The site on the chitin-binding type-4 domain of Pseudomonas aeruginosa CbpD poses a mixed chemical problem: a binder must cover aromatic side chains while accommodating polar groups and charges of both signs. The starting design is a 92-residue minibinder that faces the site with helices 2 and 3 and the loop between them. All structures and binding outcomes here are computed, not measured.

Target sequence: HGSMETPPSRVYGCFLEGPENPKSAACKAAVAAGGTQALYDWNGVNQGNANGNHQAVVPDGQLCGAGKALFKGLNLARSDWPSTAIAPDASGNFQFVYKASAPHATRYFDFYITKDGYNPEKPLAWSDLEPAPFCSITSVKLENGTYRMNCPLPQGKTGKHVIYNVWQRSDSPEAFYACIDVS

Starting binder: GITIDDIVAKFNDPETEKKVKKKLTAIKSILKQIYYLFQYFVEDYFQNTSGKSKKEIFNDFVIMLQNLLQELKQNIKELIKIIKDYLKRQSQ

Backbone model:
Amino acid sequence: HGSMETPPSRVYGCFLEGPENPKSAACKAAVAAGGTQALYDWNGVNQGNANGNHQAVVPDGQLCGAGKALFKGLNLARSDWPSTAIAPDASGNFQFVYKASAPHATRYFDFYITKDGYNPEKPLAWSDLEPAPFCSITSVKLENGTYRMNCPLPQGKTGKHVIYNVWQRSDSPEAFYACIDVS
Amino acid sequence: GITIDDIVAKFNDPETEKKVKKKLTAIKSILKQIYYLFQYFVEDYFQNTSGKSKKEIFNDFVIMLQNLLQELKQNIKELIKIIKDYLKRQSQ
Repeated sequence: HGSMETPPSRVYGCFLEGPENPKSAACKAAVAAGGTQALYDWNGVNQGNANGNHQAVVPDGQLCGAGKALFKGLNLARSDWPSTAIAPDASGNFQFVYKASAPHATRYFDFYITKDGYNPEKPLAWSDLEPAPFCSITSVKLENGTYRMNCPLPQGKTGKHVIYNVWQRSDSPEAFYACIDVS
Repeated sequence: GITIDDIVAKFNDPETEKKVKKKLTAIKSILKQIYYLFQYFVEDYFQNTSGKSKKEIFNDFVIMLQNLLQELKQNIKELIKIIKDYLKRQSQ
């Protein structure tokens, strides 16, 4: 169980605003659509039977909620989701920090990014993501309840994008999903 | 019912009210996370919604609960310190 802490995932960012009275219009809309439980359960955006076949278990338009009714508020097609400005370091890398409230053996963390011309006012579909991940991490070390992962950032991306993070366990078919709103 | 705002108003000290409100809000959030963790555990353990073994479901529940209980303990300790500091000022 977990989600992205740095940059905060959509669900974790809304949780940090406070589920009972979120500050941003997008997080308020997410609570109105799906309730507060989804934000308290920020580490549970998962599919128990993915087994590497993510498109079979997470439908188009439901990527951010992992196809689960509890998380349907995360799927809202809005241009005003709070986003984190990210930039590569001198080596072209960025360190993603994943908060693992229950650590697991890892097959991979895959990081996808939306294609150029991505329209945030339409439901996010698998075809809106670049077909290959820009980063795939297969070995992680748990440090202070987090996995820290250094990834090269994709070149030539400007404006608002979604990074779609997929954590596939090696010892179970279970996978965890996160939308990460960046600019 | 009694709200957090009702409770903190009793201190009649804006700095103490702010600090106590922050800690009570955090404690309430942690208690809600614990409640939903129990709900998820019961649901998954008896209905096998995750596809995990019962042993794994219980082990994950224990790890997550232990982490939340440590957060709760820390916030309660900080709340007690705020109240002790307030009472010390009132006794002068």

Each variant is made from and compared with the baseline, the best design so far. Residues belong to the binder unless marked as the target's.

Variant 1 is Q39N/K52Y/E56A. Q39 in helix 2 grazes target Q37, while target R169 lies near loop residue K52 and forms a salt bridge with E56 in helix 3. Predicted affinity stands below that of the baseline. Y52 hydrogen-bonds to target R169, but N39 and A56 lack steady partners, and N67 loses its hydrogen bond to the target S101 backbone. The lost bonds may outweigh the relief of charge repulsion.

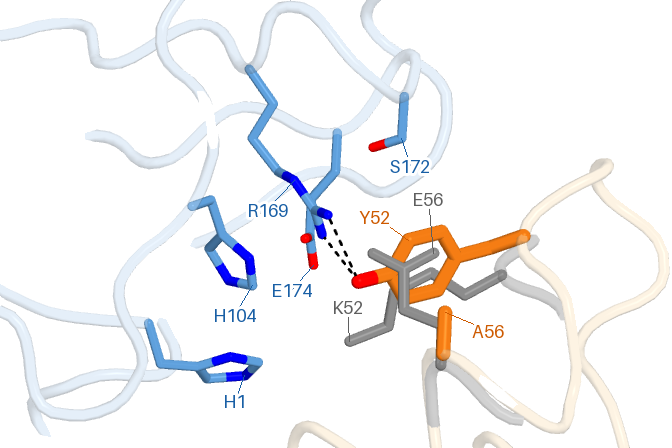
K52Y/E56A with target H1, H104, R169, S172 and E174; old side chains are gray, new ones orange and target residues blue. In every panel, a dashed line is a polar contact in that particular model; a bond that most other predictions lack is treated as absent in the text.

Variant 2, K28R/Q66K, changes residues in helices 2 and 3 that have no lasting target contact. The model shows essentially no difference in complex formation, and the baseline stays. R28 just reaches target E20, and K66 remains unengaged.

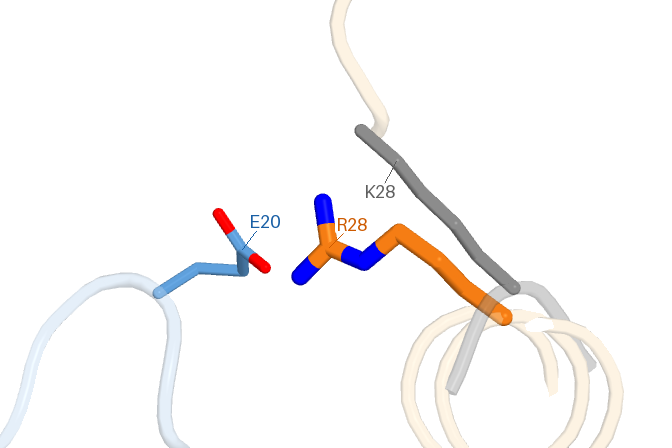
K28R with target E20.

Variant 3 is S29I/Y36Q, both in helix 2. S29 brushes target F15 and Y40, and Y36 rests against target Q37 and Y40. Predicted binding deteriorates sharply, and no reliable pose emerges. Either losing the ring or crowding position 29 could be responsible.

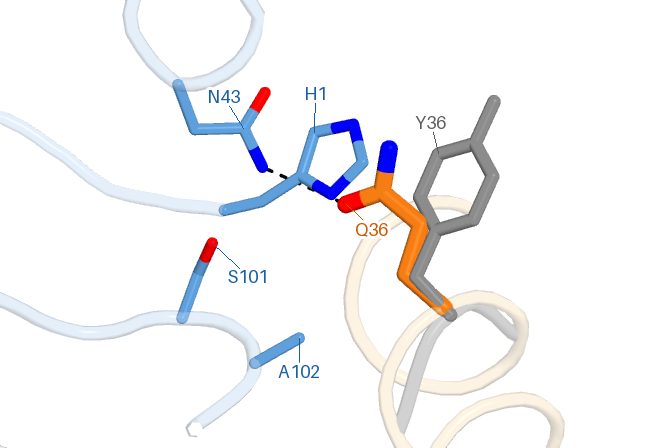
Y36Q with target H1, N43, S101 and A102, the old binder overlaid on the new pose.

Variant 4, Q39H/S50N/D60T, alters light contacts: Q39 with target Q37, loop residue S50 with target G48 and N49, and D60 in helix 3 with target H104 and R169. Predicted affinity falls far below the baseline. The binder's placement becomes uncertain, which such marginal contacts do not readily explain.

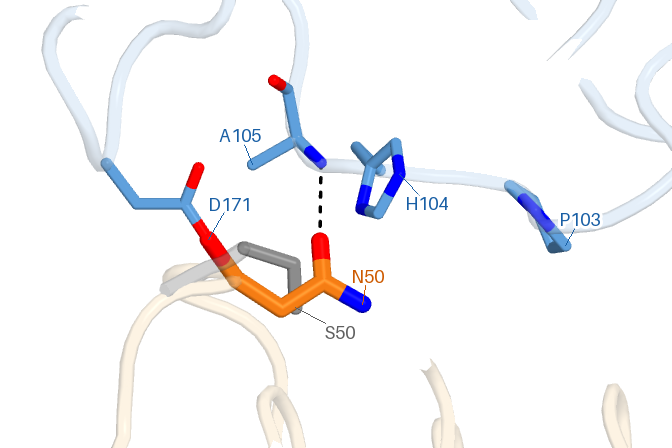
S50N with target P103, H104, A105 and D171, the old binder overlaid on the new pose.

Variant 5 is Q33F/Y40N in helix 2. Q33 lies against target F15 and Y40, and the binder's own Y40 against target H1. The predicted consequence for complex formation is a loss. F33 additionally reaches target W42 and N40 hydrogen-bonds to target D41, so the new contacts offer no clear cause.

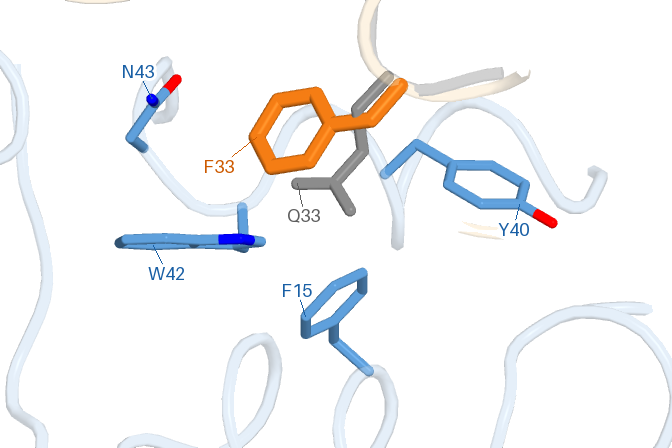
Q33F with target F15, Y40, W42 and N43.

Variant 6, Q33M/Y36F/S50Q, changes two neighbors of target Y40 and the serine beside target G48 and N49. Modelled binding deteriorates. M33 extends to target W42, F36 preserves the ring's packing, Q50 skims the target loops, and binder Y40 gains hydrogen bonds to target Q37 and D41. These contacts leave the decline unexplained.

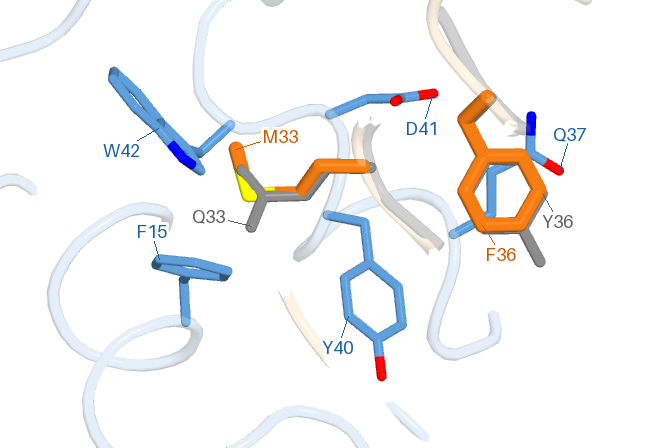
Q33M/Y36F with target F15, Q37, Y40, D41 and W42.

Variant 7 is Q33M/Y40N/N67S. Q33 meets target F15 and Y40, binder Y40 meets target H1, and N67 in helix 3 hydrogen-bonds to the target S101 backbone. Predicted affinity rises above the baseline, and all three substitutions are carried forward. M33 adds target W42, N40 bonds to target D41, and S67 has no steady partner. Flexible methionine may fit the aromatic patch better than phenylalanine, but Q33M and Y40N each also occur in poorer variants, so credit belongs to the combination.

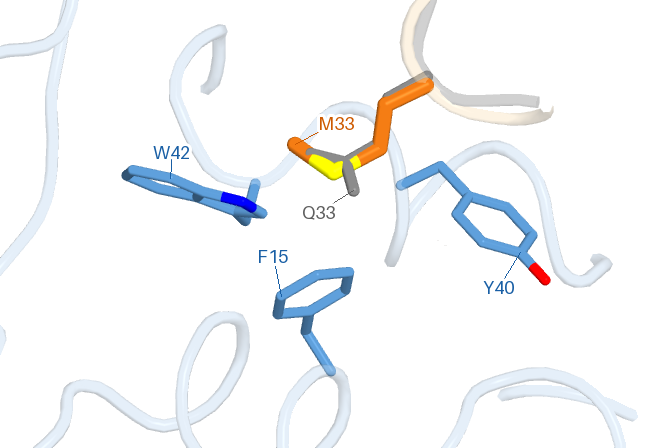
Q33M with target F15, Y40 and W42.

Variant 8, Q47L/K55D, replaces residues in helices 2 and 3 that do not engage the target. Computed complex formation is about the same, and neither substitution is kept. The new side chains also lack steady contacts, which probably explains the tolerance.

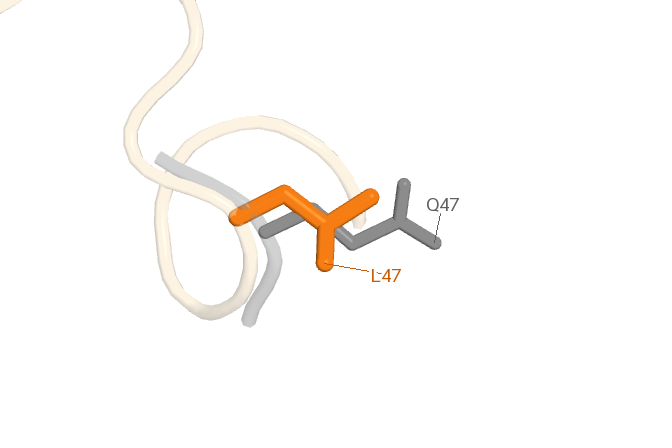
Q47L, with no target residue near enough to draw.

Variant 9 is K32F/M64Q. K32 in helix 2 forms a salt bridge with target E20 and leans on target Y40; M64 in helix 3 covers target H1, S101 and A102. Predicted binding weakens. F32 retains only target Y40, and Q64 only target H1. Lost charge pairing and nonpolar packing plausibly outweigh hydrogen bonds gained by E56 and S67.

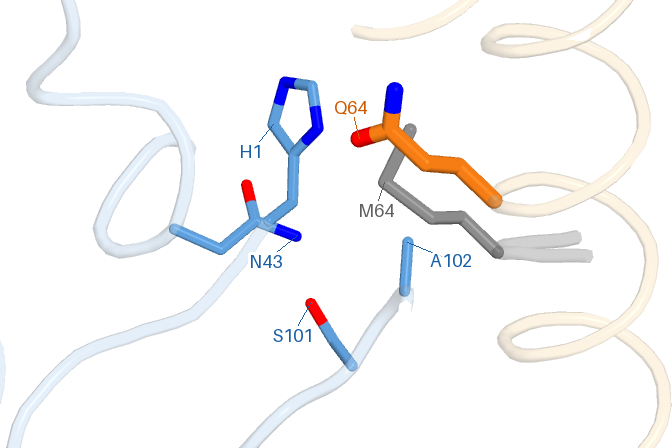
M64Q with target H1, N43, S101 and A102.

Variant 10 is M33N/Y36H/K52N. M33 sits on the aromatic patch, Y36 on target Q37 and Y40, and K52 in this baseline pairs with target E174. Expected affinity stands far below the baseline, with no dependable pose. Smaller polar residues probably cover the patch poorly, and asparagine cannot form the salt bridge.

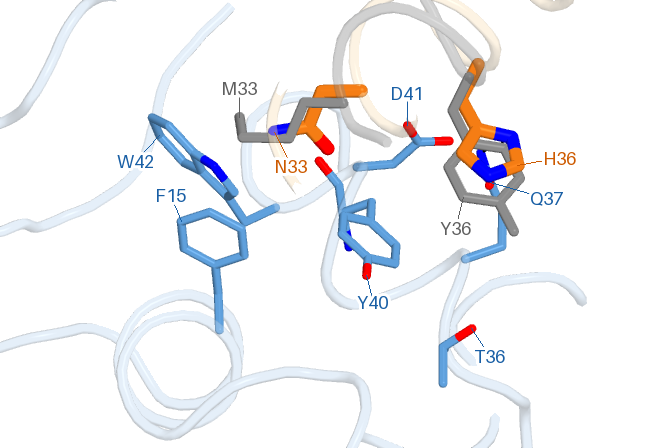
M33N/Y36H with target F15, T36, Q37, Y40, D41 and W42.

Variant 11, K28R/K81Q, replaces lysines in helices 2 and 3 that lack stable target contacts. The predicted consequence is a slight gain in complex formation, and this becomes the baseline. R28 grazes target E20, while Q81 has no partner. Charge attraction may help, although K28R gives no gain alongside Q66K in variant 2.

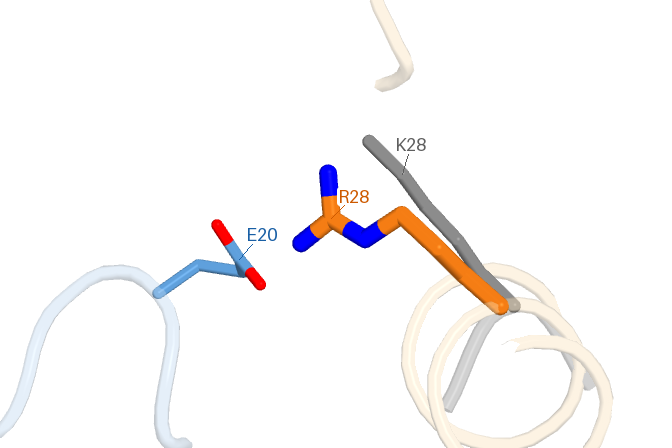
K28R beside target E20.

Variant 12 is R28K/K32N/D60L. R28 brushes target E20, K32 engages target E20 and Y40, and D60 lightly touches target H1, A102 and H104. Modelled binding deteriorates severely, and the binder cannot be placed reliably. Losing the K32 salt bridge is a plausible cause, though position 60 also changes in the steep decline of variant 4.

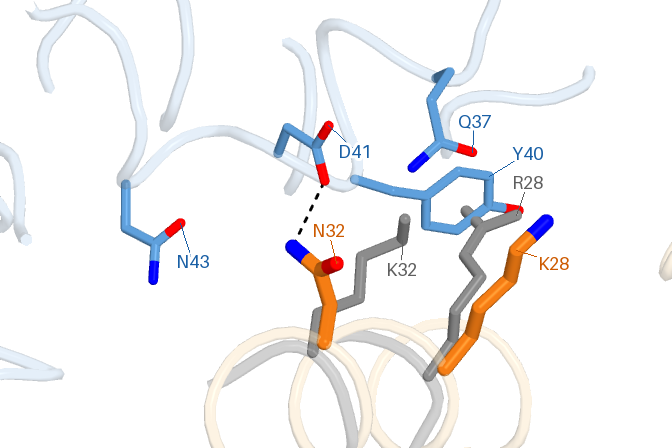
R28K/K32N with target Q37, Y40, D41 and N43, the old binder overlaid on the new pose.

Variant 13 is M33F/E56W. M33 contacts target F15, Y40 and W42, and E56 pairs with target R169. Predicted affinity drops far below the baseline, leaving the pose unresolved. The larger rings may fit poorly, and tryptophan offers the arginine no countercharge.

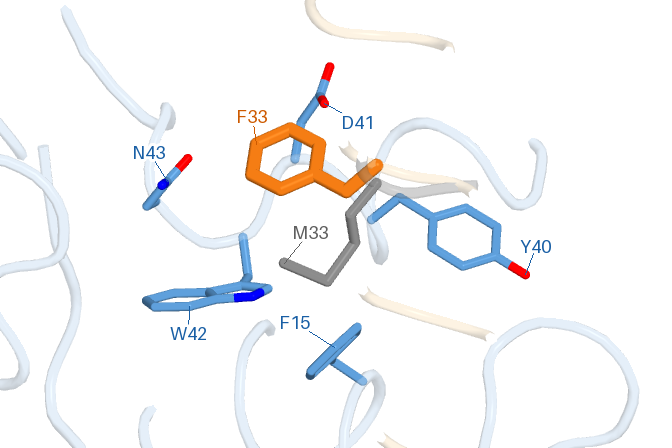
M33F with target F15, Y40, D41, W42 and N43.

Variant 14 is Y36L/N40K. Y36 lies against target Q37 and Y40, and N40 hydrogen-bonds to target D41. The computed effect on complex formation is a large loss. L36 keeps the same neighbors, but K40 bonds to target H1 instead, K32 loses its salt bridge, and M64 leaves target S101. Together these changes suggest a shifted interface.

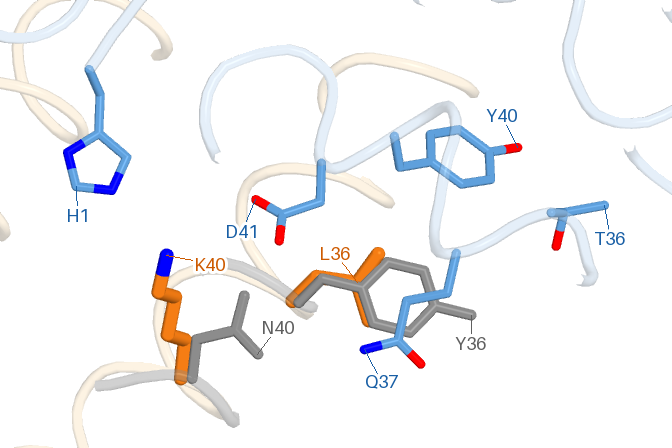
Y36L/N40K with target H1, T36, Q37, Y40 and D41.

Variant 15, M33D/Y36S, changes two residues that both rest on target Y40. Predicted binding deteriorates greatly, with no trustworthy pose. A carboxylate probably suits the aromatic patch poorly, and serine offers little packing surface.

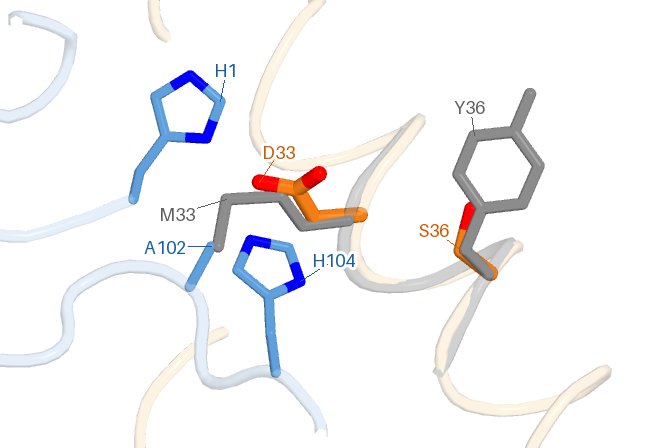
M33D/Y36S with target H1, A102 and H104, the old binder overlaid on the new pose.

Variant 16, Y36L/E56Q, replaces the ring on target Q37 and Y40 and the acid paired with target R169. Expected affinity stands far below the baseline. No clear pose forms, plausibly because aromatic packing and a salt bridge are removed together.

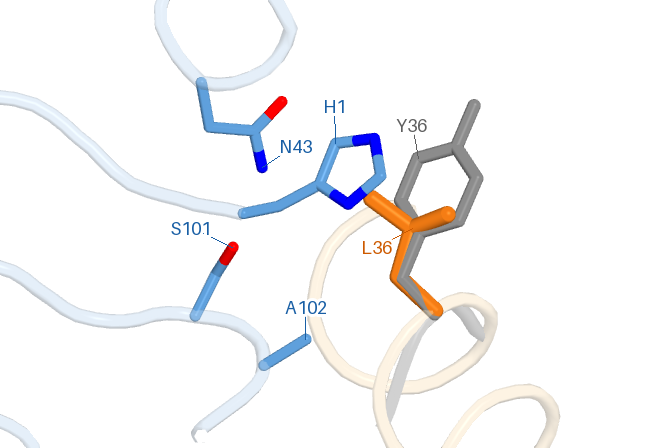
Y36L with target H1, N43, S101 and A102, the old binder overlaid on the new pose.

Variant 17, M33Q/E56D, changes the methionine on the aromatic patch and the glutamate paired with target R169. The predicted consequence for complex formation is a gain, and both substitutions are kept. The restored Q33 lies against target F15 and Y40 and now hydrogen-bonds to target W42. D56 preserves the salt bridge, and K52 adds packing against target E174. The new hydrogen bond, the shorter acid or both may contribute.

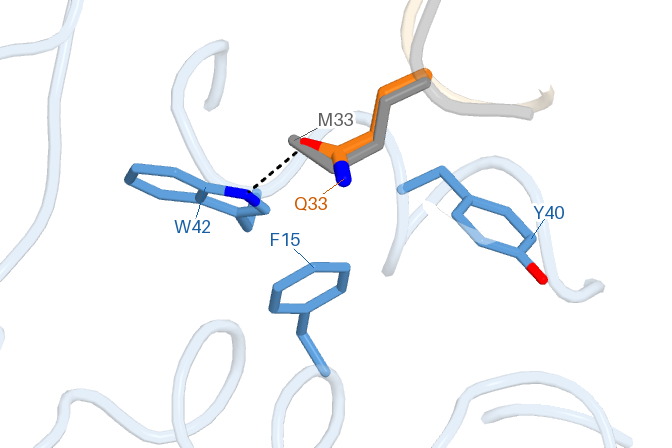
M33Q with target F15, Y40 and W42.

Variant 17 is the best design overall, differing from the start by K28R/Y40N/E56D/N67S/K81Q. Its predicted binding is far better than that of the starting design, and its interface is modelled with confidence.

Final binder: GITIDDIVAKFNDPETEKKVKKKLTAIRSILKQIYYLFQNFVEDYFQNTSGKSKKDIFNDFVIMLQSLLQELKQNIKELIQIIKDYLKRQSQ

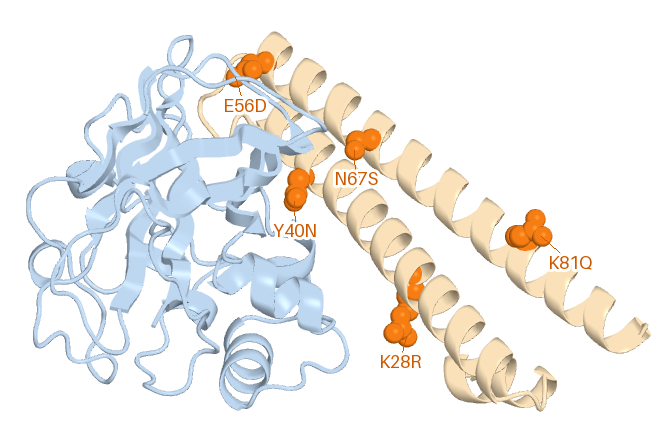
The final complex, with the target pale blue, the binder pale orange and side chains that differ from the start as orange spheres.

On helix 2, the predictions favor tyrosine at 36 against target Q37 and Y40, and glutamine at 33, which can both pack against the aromatic patch and hydrogen-bond to target W42. They also favor lysine at 32 for target E20, perhaps assisted by arginine at 28, and, in this combination, asparagine at 40 for target D41. In the loop and helix 3, they favor lysine at 52 for target E174, an acid at 56 for target R169, and methionine at 64 over target H1, S101 and A102, with D60 and I63 packing alongside.

The changes to avoid are replacing Y36 or D60, removing the charge at 32 or 56, and placing phenylalanine, asparagine or aspartate at 33. Each accompanies weaker predicted binding, though always together with other substitutions. Overall, the predictions favor close packing on the aromatic patch supported by matched charges, and added contacts alone do not ensure a gain.